User: The target is a bacterial type II toxin-antitoxin system toxin of the RelE/ParE family.

Target sequence: MELTFSKDALKFLKKLPTKDVKRVQTKILYLLNSVEQSGLVPSGELDIKALEGEWQGFLRMRVGKIRIIFAINSELDELQIHGINFRGNAYKTLSVDHAVALKIRT

Starting nanobody, numbered sequentially along the chain: QVQLVESGGGLVQAGGSLRLSCAASGRISSHYPMGWFRQAPGKEREFVAVVLVFGLSSDYAHSVKGRFTISRDNAKNTVYLQMNSLKPEDTAVYYCAVARYDFDLDSIDYWGQGTQVTVSS

The predicted pose of the binder on its target:
Amino acid sequence: MELTFSKDALKFLKKLPTKDVKRVQTKILYLLNSVEQSGLVPSGELDIKALEGEWQGFLRMRVGKIRIIFAINSELDELQIHGINFRGNAYKTLSVDHAVALKIRT
Amino acid sequence: QVQLVESGGGLVQAGGSLRLSCAASGRISSHYPMGWFRQAPGKEREFVAVVLVFGLSSDYAHSVKGRFTISRDNAKNTVYLQMNSLKPEDTAVYYCAVARYDFDLDSIDYWGQGTQVTVSS
Repeated sequence: MELTFSKDALKFLKKLPTKDVKRVQTKILYLLNSVEQSGLVPSGELDIKALEGEWQGFLRMRVGKIRIIFAINSELDELQIHGINFRGNAYKTLSVDHAVALKIRT
Repeated sequence: QVQLVESGGGLVQAGGSLRLSCAASGRISSHYPMGWFRQAPGKEREFVAVVLVFGLSSDYAHSVKGRFTISRDNAKNTVYLQMNSLKPEDTAVYYCAVARYDFDLDSIDYWGQGTQVTVSS
């Protein structure tokens, strides 16, 4: 399964303190490995919620004060990180097209 | 299986520099944390440096910060450790490591064979 990042997600990661990047990295890697091994999102172990309305098909993972918007594309075999931001910020408009800025193969 | 091969170790005088390399001989995903630990005689293996996901940032042990620089060539699945201003206390076997999750001693999934670095006074 490939791990992909949007341009906006990468911009946010570049501005985070190292300890926050490490925390986000650990949770994204745990999510990726859990989906690869079981085909299931580990919502019992990670703070994950499915989004509704215009964000249908996206999920949100919280890591402390950081919120990660992602989707799993089974046809492309990708875990797609669409956005990363601080909790309490209003959601920005999400693109249904995920322009990949970084692709990491498994 | 995956093998990690370190190179670039050797004998150097205090104040000198060395560059270590670690290449994966198997296929390892480039999203896995990759970096270095070291072990001095009679001591426990300790963290040195890691490239965090995506090459966006790195982390270092306090004792090497400002002197060592880690970098990664994702296309080659290779990490480099540039070691400057070397001190006798940097003398150790340096191990390349890869983890699928946390880059902590107890959580490492793959270890290299090690390369000896000796810093003479």

Reply: All the structures and binding effects discussed here are computed predictions, with no laboratory measurement behind them.

User: Should I expect the nanobody edits L52I and S57R, both in CDR2, to leave binding intact or change it?

Reply: They are predicted to leave it about intact. I52 keeps contact with the target's K22 but lets go of V21 and Q25. R57 reaches further than serine, hydrogen bonding to the target's T18 and the backbone of L13 and L16. The gain and loss may cancel. The starting design remains the baseline, the best design so far.

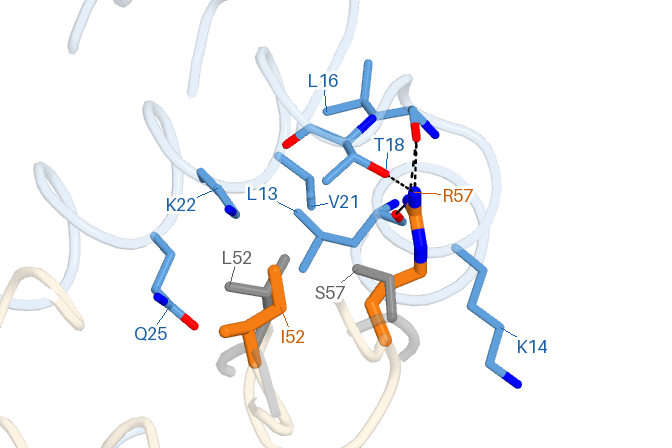
L52I and S57R near target residues L13, L16, T18, V21, K22 and Q25, with old side chains gray, new ones orange and the target's residues blue. Throughout, dashed lines are the polar contacts of just the one model drawn; the description keeps to bonds found in a majority of the models.

User: Does S29G in CDR1 tend to improve or spoil binding?

Reply: It seems to do neither in the predictions. The binder's S29 only grazes I104, R105 and T106 at the target's C-terminus, and glycine makes no lasting contact. There is apparently little to lose, and the baseline stands.

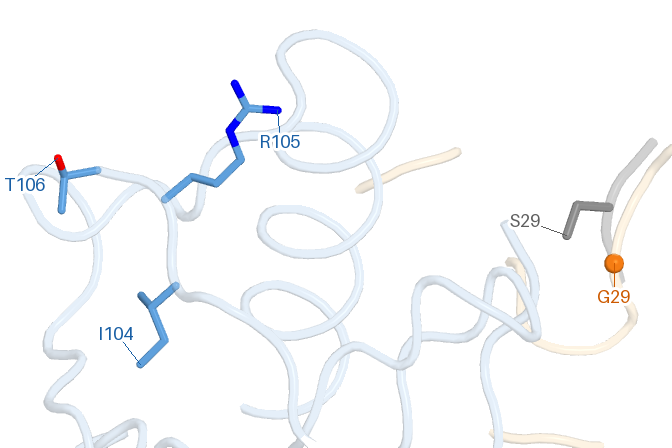
S29G beside target residues I104, R105 and T106.

User: How would Y101I in CDR3 change the interaction?

Reply: It is predicted to strengthen it. Tyrosine lies against L29, Y30 and N33 on a target helix. Isoleucine keeps L29 and Y30 and trades N33 for T26. A compact, branched hydrophobic side chain may fit this stretch of helix more snugly than a ring. Y101I enters the baseline.

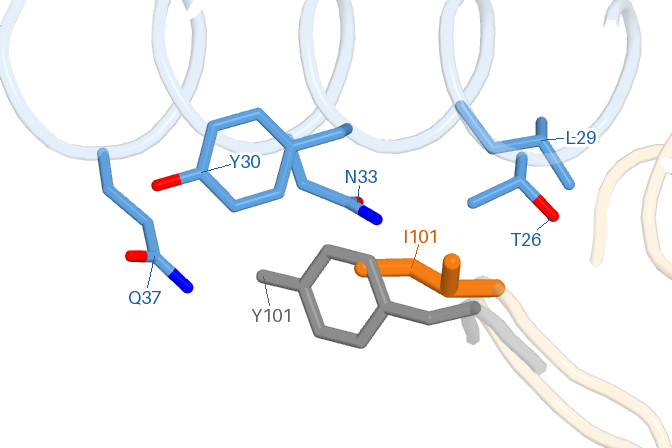
Y101I with target residues T26, L29, Y30 and N33.

User: After L56N in CDR2, does binding go down?

Reply: Yes, predicted binding goes down. Leucine rests on the target's L10, whereas asparagine only brushes K14. Nearby, the binder's F54 picks up the target's Q25, I28 and L29, while V53 no longer nestles against Q25. A polar amide is probably a poor partner for this hydrophobic spot, so L56 stays.

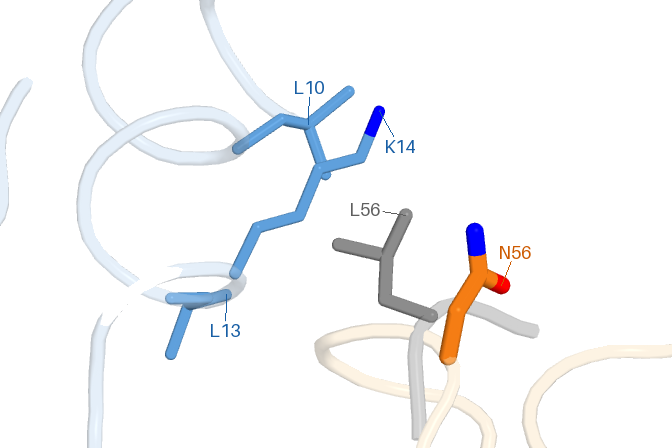
L56N near target residues L10, L13 and K14.

User: Does the candidate with V53L and L56I show enhanced affinity over the baseline?

Reply: Yes, its predicted affinity is enhanced. L53 does what valine does, lying against the target's Q25 and hydrogen bonding to it through the binder's backbone. I56 extends the contact from the target's L10 to L13 and K14. That broader hydrophobic coverage could explain the gain, but neither edit is tested alone. Both are carried forward.

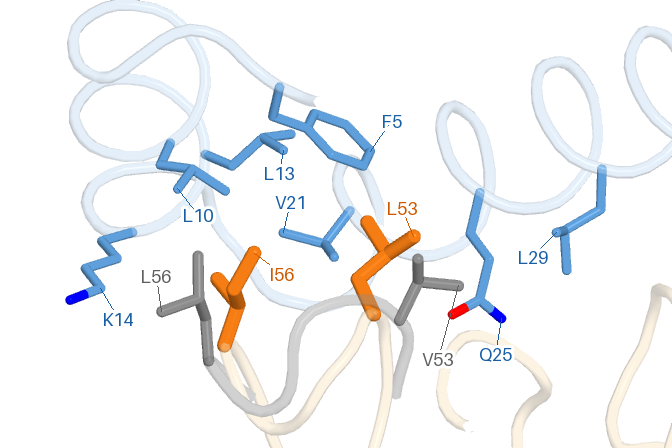
V53L and L56I with target residues L10, L13, K14 and Q25.

User: Should I expect P33L in CDR1 to change binding?

Reply: Yes, it is predicted to change it greatly for the worse. The binder's P33 sits against the target's Q25 and L29. With leucine, the complex cannot be modelled reliably, so there are no new contacts to interpret. Proline's compact, rigid ring may hold the loop in shape. It stays.

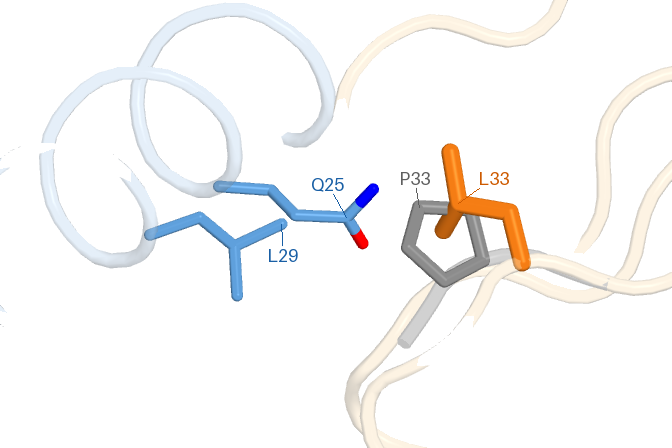
P33L by target residues Q25 and L29.

User: Do P33G and F54M together improve or spoil binding?

Reply: They are predicted to spoil it badly. In the baseline, P33 meets the target's Q25 and L29, and F54 in CDR2 covers L3 and F5 on a target strand. The candidate has no dependable binding arrangement. Both edits replace a ring with something more flexible, and either could be responsible. Neither is kept.

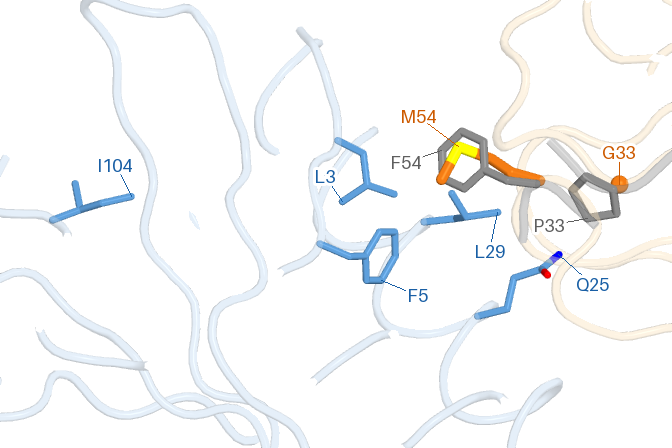
P33G and F54M near target residues L3, F5, Q25 and L29.

User: What would I56F do to the interaction?

Reply: It is expected to weaken it. Phenylalanine still reaches the target's L10 and K14 but loses L13, which isoleucine touches. Taken with L56N, this suggests that hydrophobicity alone is not enough and that the site prefers a branched aliphatic shape. The baseline keeps I56.

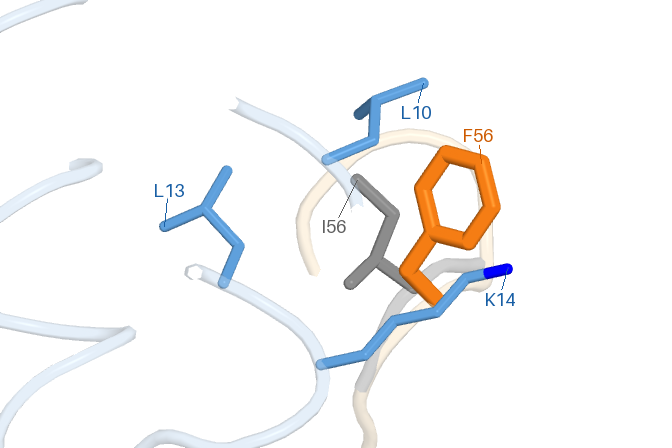
I56F against target residues L10, L13 and K14.

User: With H31Y in CDR1, does binding drop?

Reply: No, predicted binding rises sharply instead. Histidine touches the target's L3 and L32. Tyrosine keeps both, adds L29, and hydrogen bonds to E2 and the backbone of L3. It plausibly suits this site because its ring covers leucines while its hydroxyl can reach the strand's polar groups.

Elsewhere, the binder's S29 gains a hydrogen bond to E2, L53 reaches the target's L13, and F54 reaches L10. The binder's Y32 and R100 lose hydrogen bonds to the target's N33, and I101 leaves T26. H31Y joins the baseline.

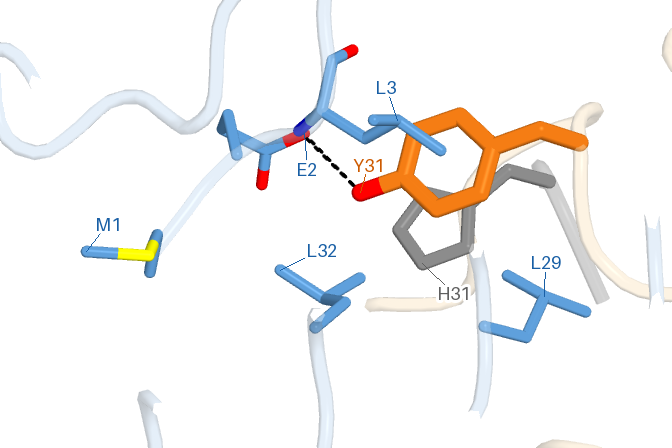
H31Y with target residues E2, L3, L29 and L32.

User: Is affinity enhanced in the candidate carrying D59N and I101L?

Reply: No, the computed affinity is diminished. N59 still touches the target's T18, but without a negative charge it loses the salt bridge to K22. L101 holds the target's L29 and Y30 and swaps N33 for T26. The missing charge pair is a plausible cause, though the edits are not separated. Both are dropped.

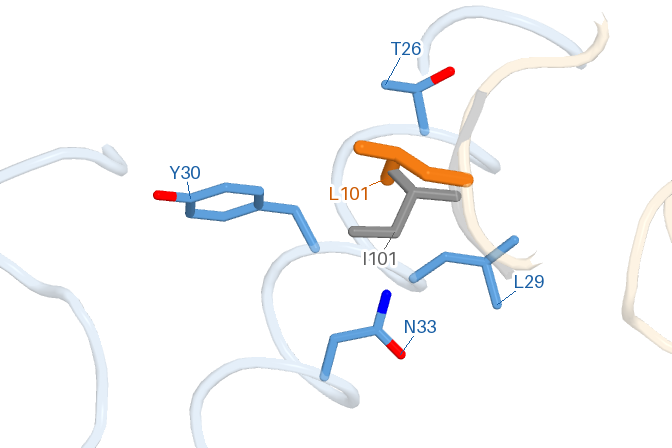
I101L beside target residues T26, L29, Y30 and N33.

User: Should I expect Y32N in CDR1 to leave binding intact?

Reply: No, the predicted change is for the worse. The binder's Y32 leans on the target's L29, while asparagine finds no stable partner. I101 regains the target's T26, but the hydrogen bonds from S29 and Y31 to the target's strand disappear. The ring may help position its neighbours, and it stays.

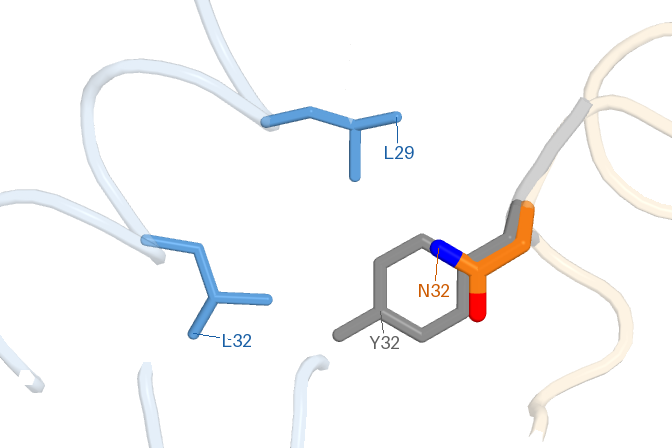
Y32N near target residues L29 and L32.

User: Does I101S tend to help or harm binding?

Reply: It is predicted to harm it. Isoleucine covers the target's L29, Y30 and N33, whereas serine only skims Q25 and L29. The binder's R100 gains a backbone hydrogen bond to N33, which apparently cannot replace the lost hydrophobic contact. I101 remains.

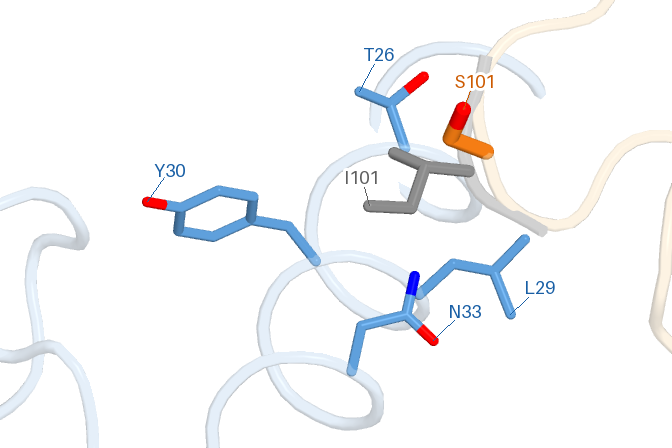
I101S with target residues T26, L29, Y30 and N33.

User: How would L53F affect the interaction?

Reply: It likely wouldn't change it, according to the predictions. Phenylalanine keeps leucine's contacts with the target's L13 and Q25, including the backbone hydrogen bond, and adds F5, V21 and V24. There seems to be room for a ring, but the contacts don't explain why it brings no gain. The baseline keeps L53.

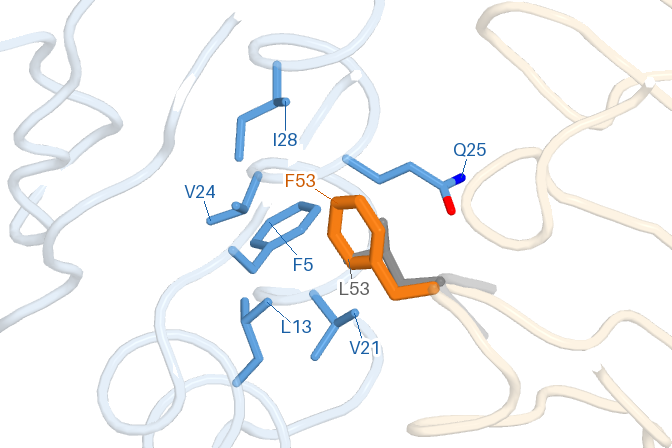
L53F among target residues F5, L13, V21, V24 and Q25.

User: After D102L in CDR3, does binding fall?

Reply: No, predicted binding stays about level. Aspartate hydrogen bonds to the target's T26, which leucine hardly reaches. The binder's S29 and Y31 also lose their hydrogen bonds to E2. These bonds may each count for little, and with nothing gained, D102 stays.

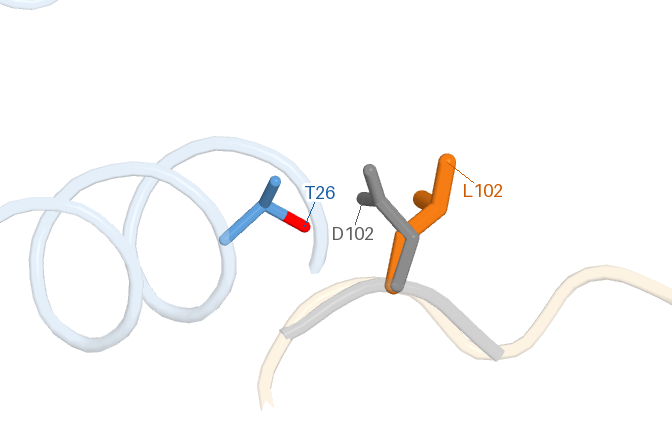
D102L next to target residue T26.

User: Does combining S29G with L53F enhance affinity over the baseline?

Reply: No, predicted affinity is comparable. G29 gives up serine's hydrogen bond to the target's E2. F53 spreads over the target's F5, L13, V21, V24, Q25 and I28, but without the backbone hydrogen bond to Q25.

The binder's Y31 loses its bond to the L3 backbone and its contact with L29, while R100 gains hydrogen bonds to N33 and I101 shifts from N33 to T26. These exchanges may balance out, and the baseline is unchanged.

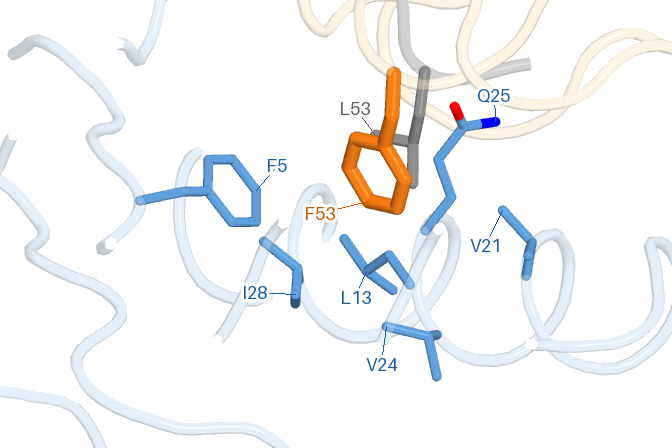
L53F with target residues F5, L13, V21, V24, Q25 and I28.

User: Should I expect Y31F to preserve binding or change it?

Reply: Expect a large change for the worse in predicted binding. Without the hydroxyl, the hydrogen bonds to the target's E2 and L3 backbone vanish. F31 keeps L3 and L29 but leaves L32 for F5, Q25, I28 and I104, with a backbone hydrogen bond to Q25.

The binder's S29 moves from E2 to the target's R105 and T106, and R27 comes near the like-charged R105. L53 loses its hydrogen bond to Q25, and R100 its salt bridge to E36. The hydroxyl appears to anchor the whole arrangement, so Y31 stays.

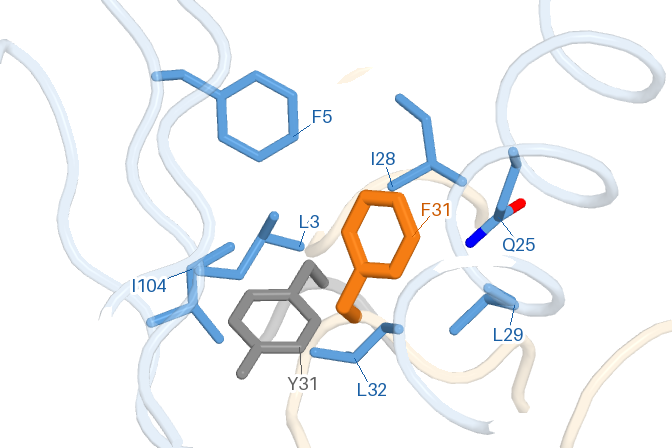
Y31F among target residues L3, F5, Q25, I28, L29, L32 and I104.

User: Does Y31W improve or spoil binding?

Reply: It is predicted to spoil it severely. Tryptophan retains the target's L29 and L32 but abandons E2 and L3 for I104, T106 and a hydrogen bond to the R105 backbone. The binder's S29 also loses E2, and I101 shifts from N33 to T26. Tryptophan can donate a hydrogen bond, but probably not with the geometry the strand requires. The baseline keeps tyrosine.

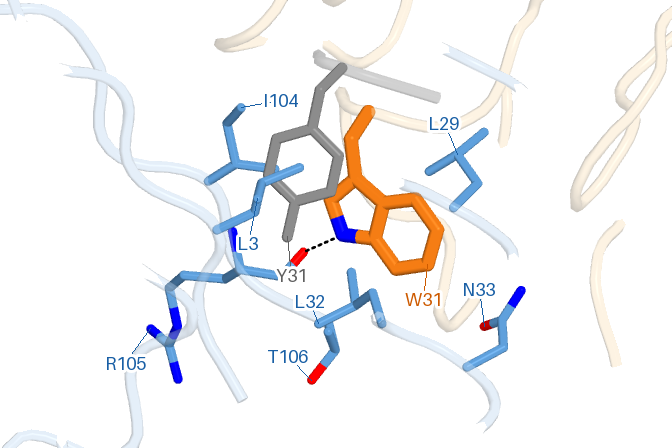
W31 of the Y31W edit with target residues L3, L29, L32, I104, R105 and T106.

User: How would P33L together with S57G change the interaction?

Reply: They would greatly weaken it in the model. L33 adds the target's L29 to proline's contact with Q25, while G57 loses serine's hydrogen bond to T18 and its contact with V21. The binder's F54 and D102 gain contact with L3 and T26 respectively, but S29 loses E2, Y32 loses L29, and L52 loses Q25.

P33L alone is already very damaging in an earlier baseline, so it is the likelier cause, though S57G may contribute. Neither is kept.

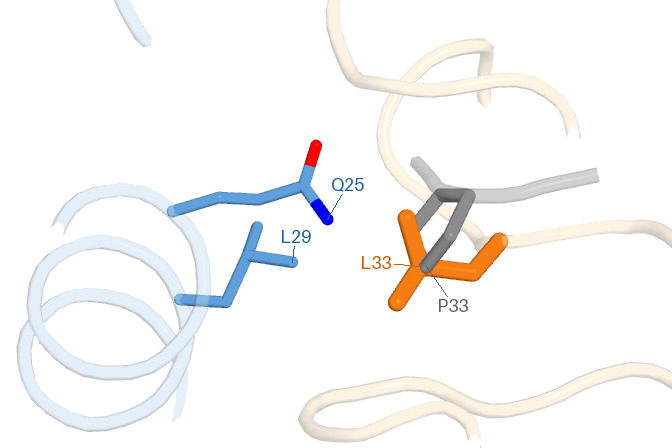
P33L against target residues Q25 and L29.

User: After F54L, does binding go down?

Reply: Yes, it is predicted to go down. Phenylalanine spans the target's F5 and L10, while leucine reaches only F5. The binder's R100 gains a hydrogen bond to N33 and I101 touches T26, but S29 and Y31 lose their bonds to E2. The larger ring seems better able to bridge strand and helix, so F54 stays.

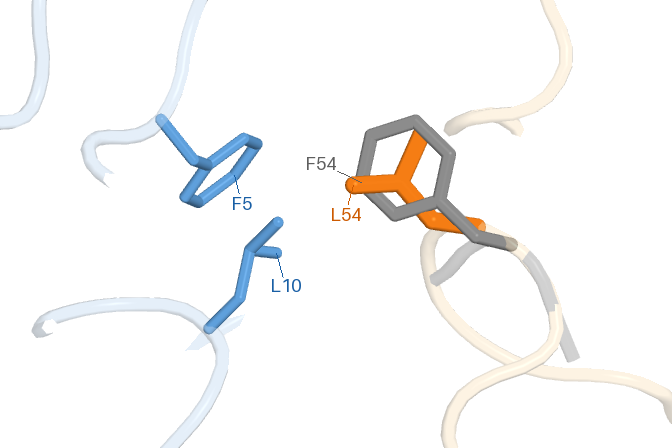
F54L by target residues F5 and L10.

User: Which design is best overall?

Reply: It is the baseline carrying H31Y, V53L, L56I and Y101I. It is predicted to bind far better than the start, with a confidently modelled interface.

Final sequence: QVQLVESGGGLVQAGGSLRLSCAASGRISSYYPMGWFRQAPGKEREFVAVVLLFGISSDYAHSVKGRFTISRDNAKNTVYLQMNSLKPEDTAVYYCAVARIDFDLDSIDYWGQGTQVTVSS

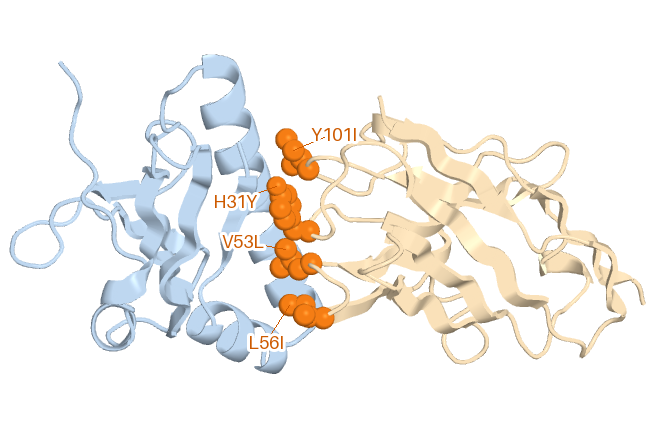
The whole final complex, with the target pale blue, the binder pale orange and the side chains that differ from the start as orange spheres.

User: What does this target want from a binder?

Reply: The predictions favor hydrophobic coverage of its helices, anchored by hydrogen bonds to its N-terminal strand. In CDR1, they favor tyrosine at 31, with its ring on the target's leucines and its hydroxyl available to E2 and the L3 backbone, supported by Y32 and P33.

In CDR2, they favor leucine or phenylalanine at 53, phenylalanine at 54 across the target's F5 and L10, and a branched aliphatic residue at 56 by L13 and K14. D59 is worth keeping opposite the target's K22, although that evidence comes from a paired edit. In CDR3, they favor isoleucine at 101 against the target's L29 and Y30.

Binder positions 29 and 102 tolerate the edits tried. The predictions argue against phenylalanine or tryptophan at 31, replacing P33, shrinking 54, putting a ring at 56, and placing small polar residues at 32, 56 or 101.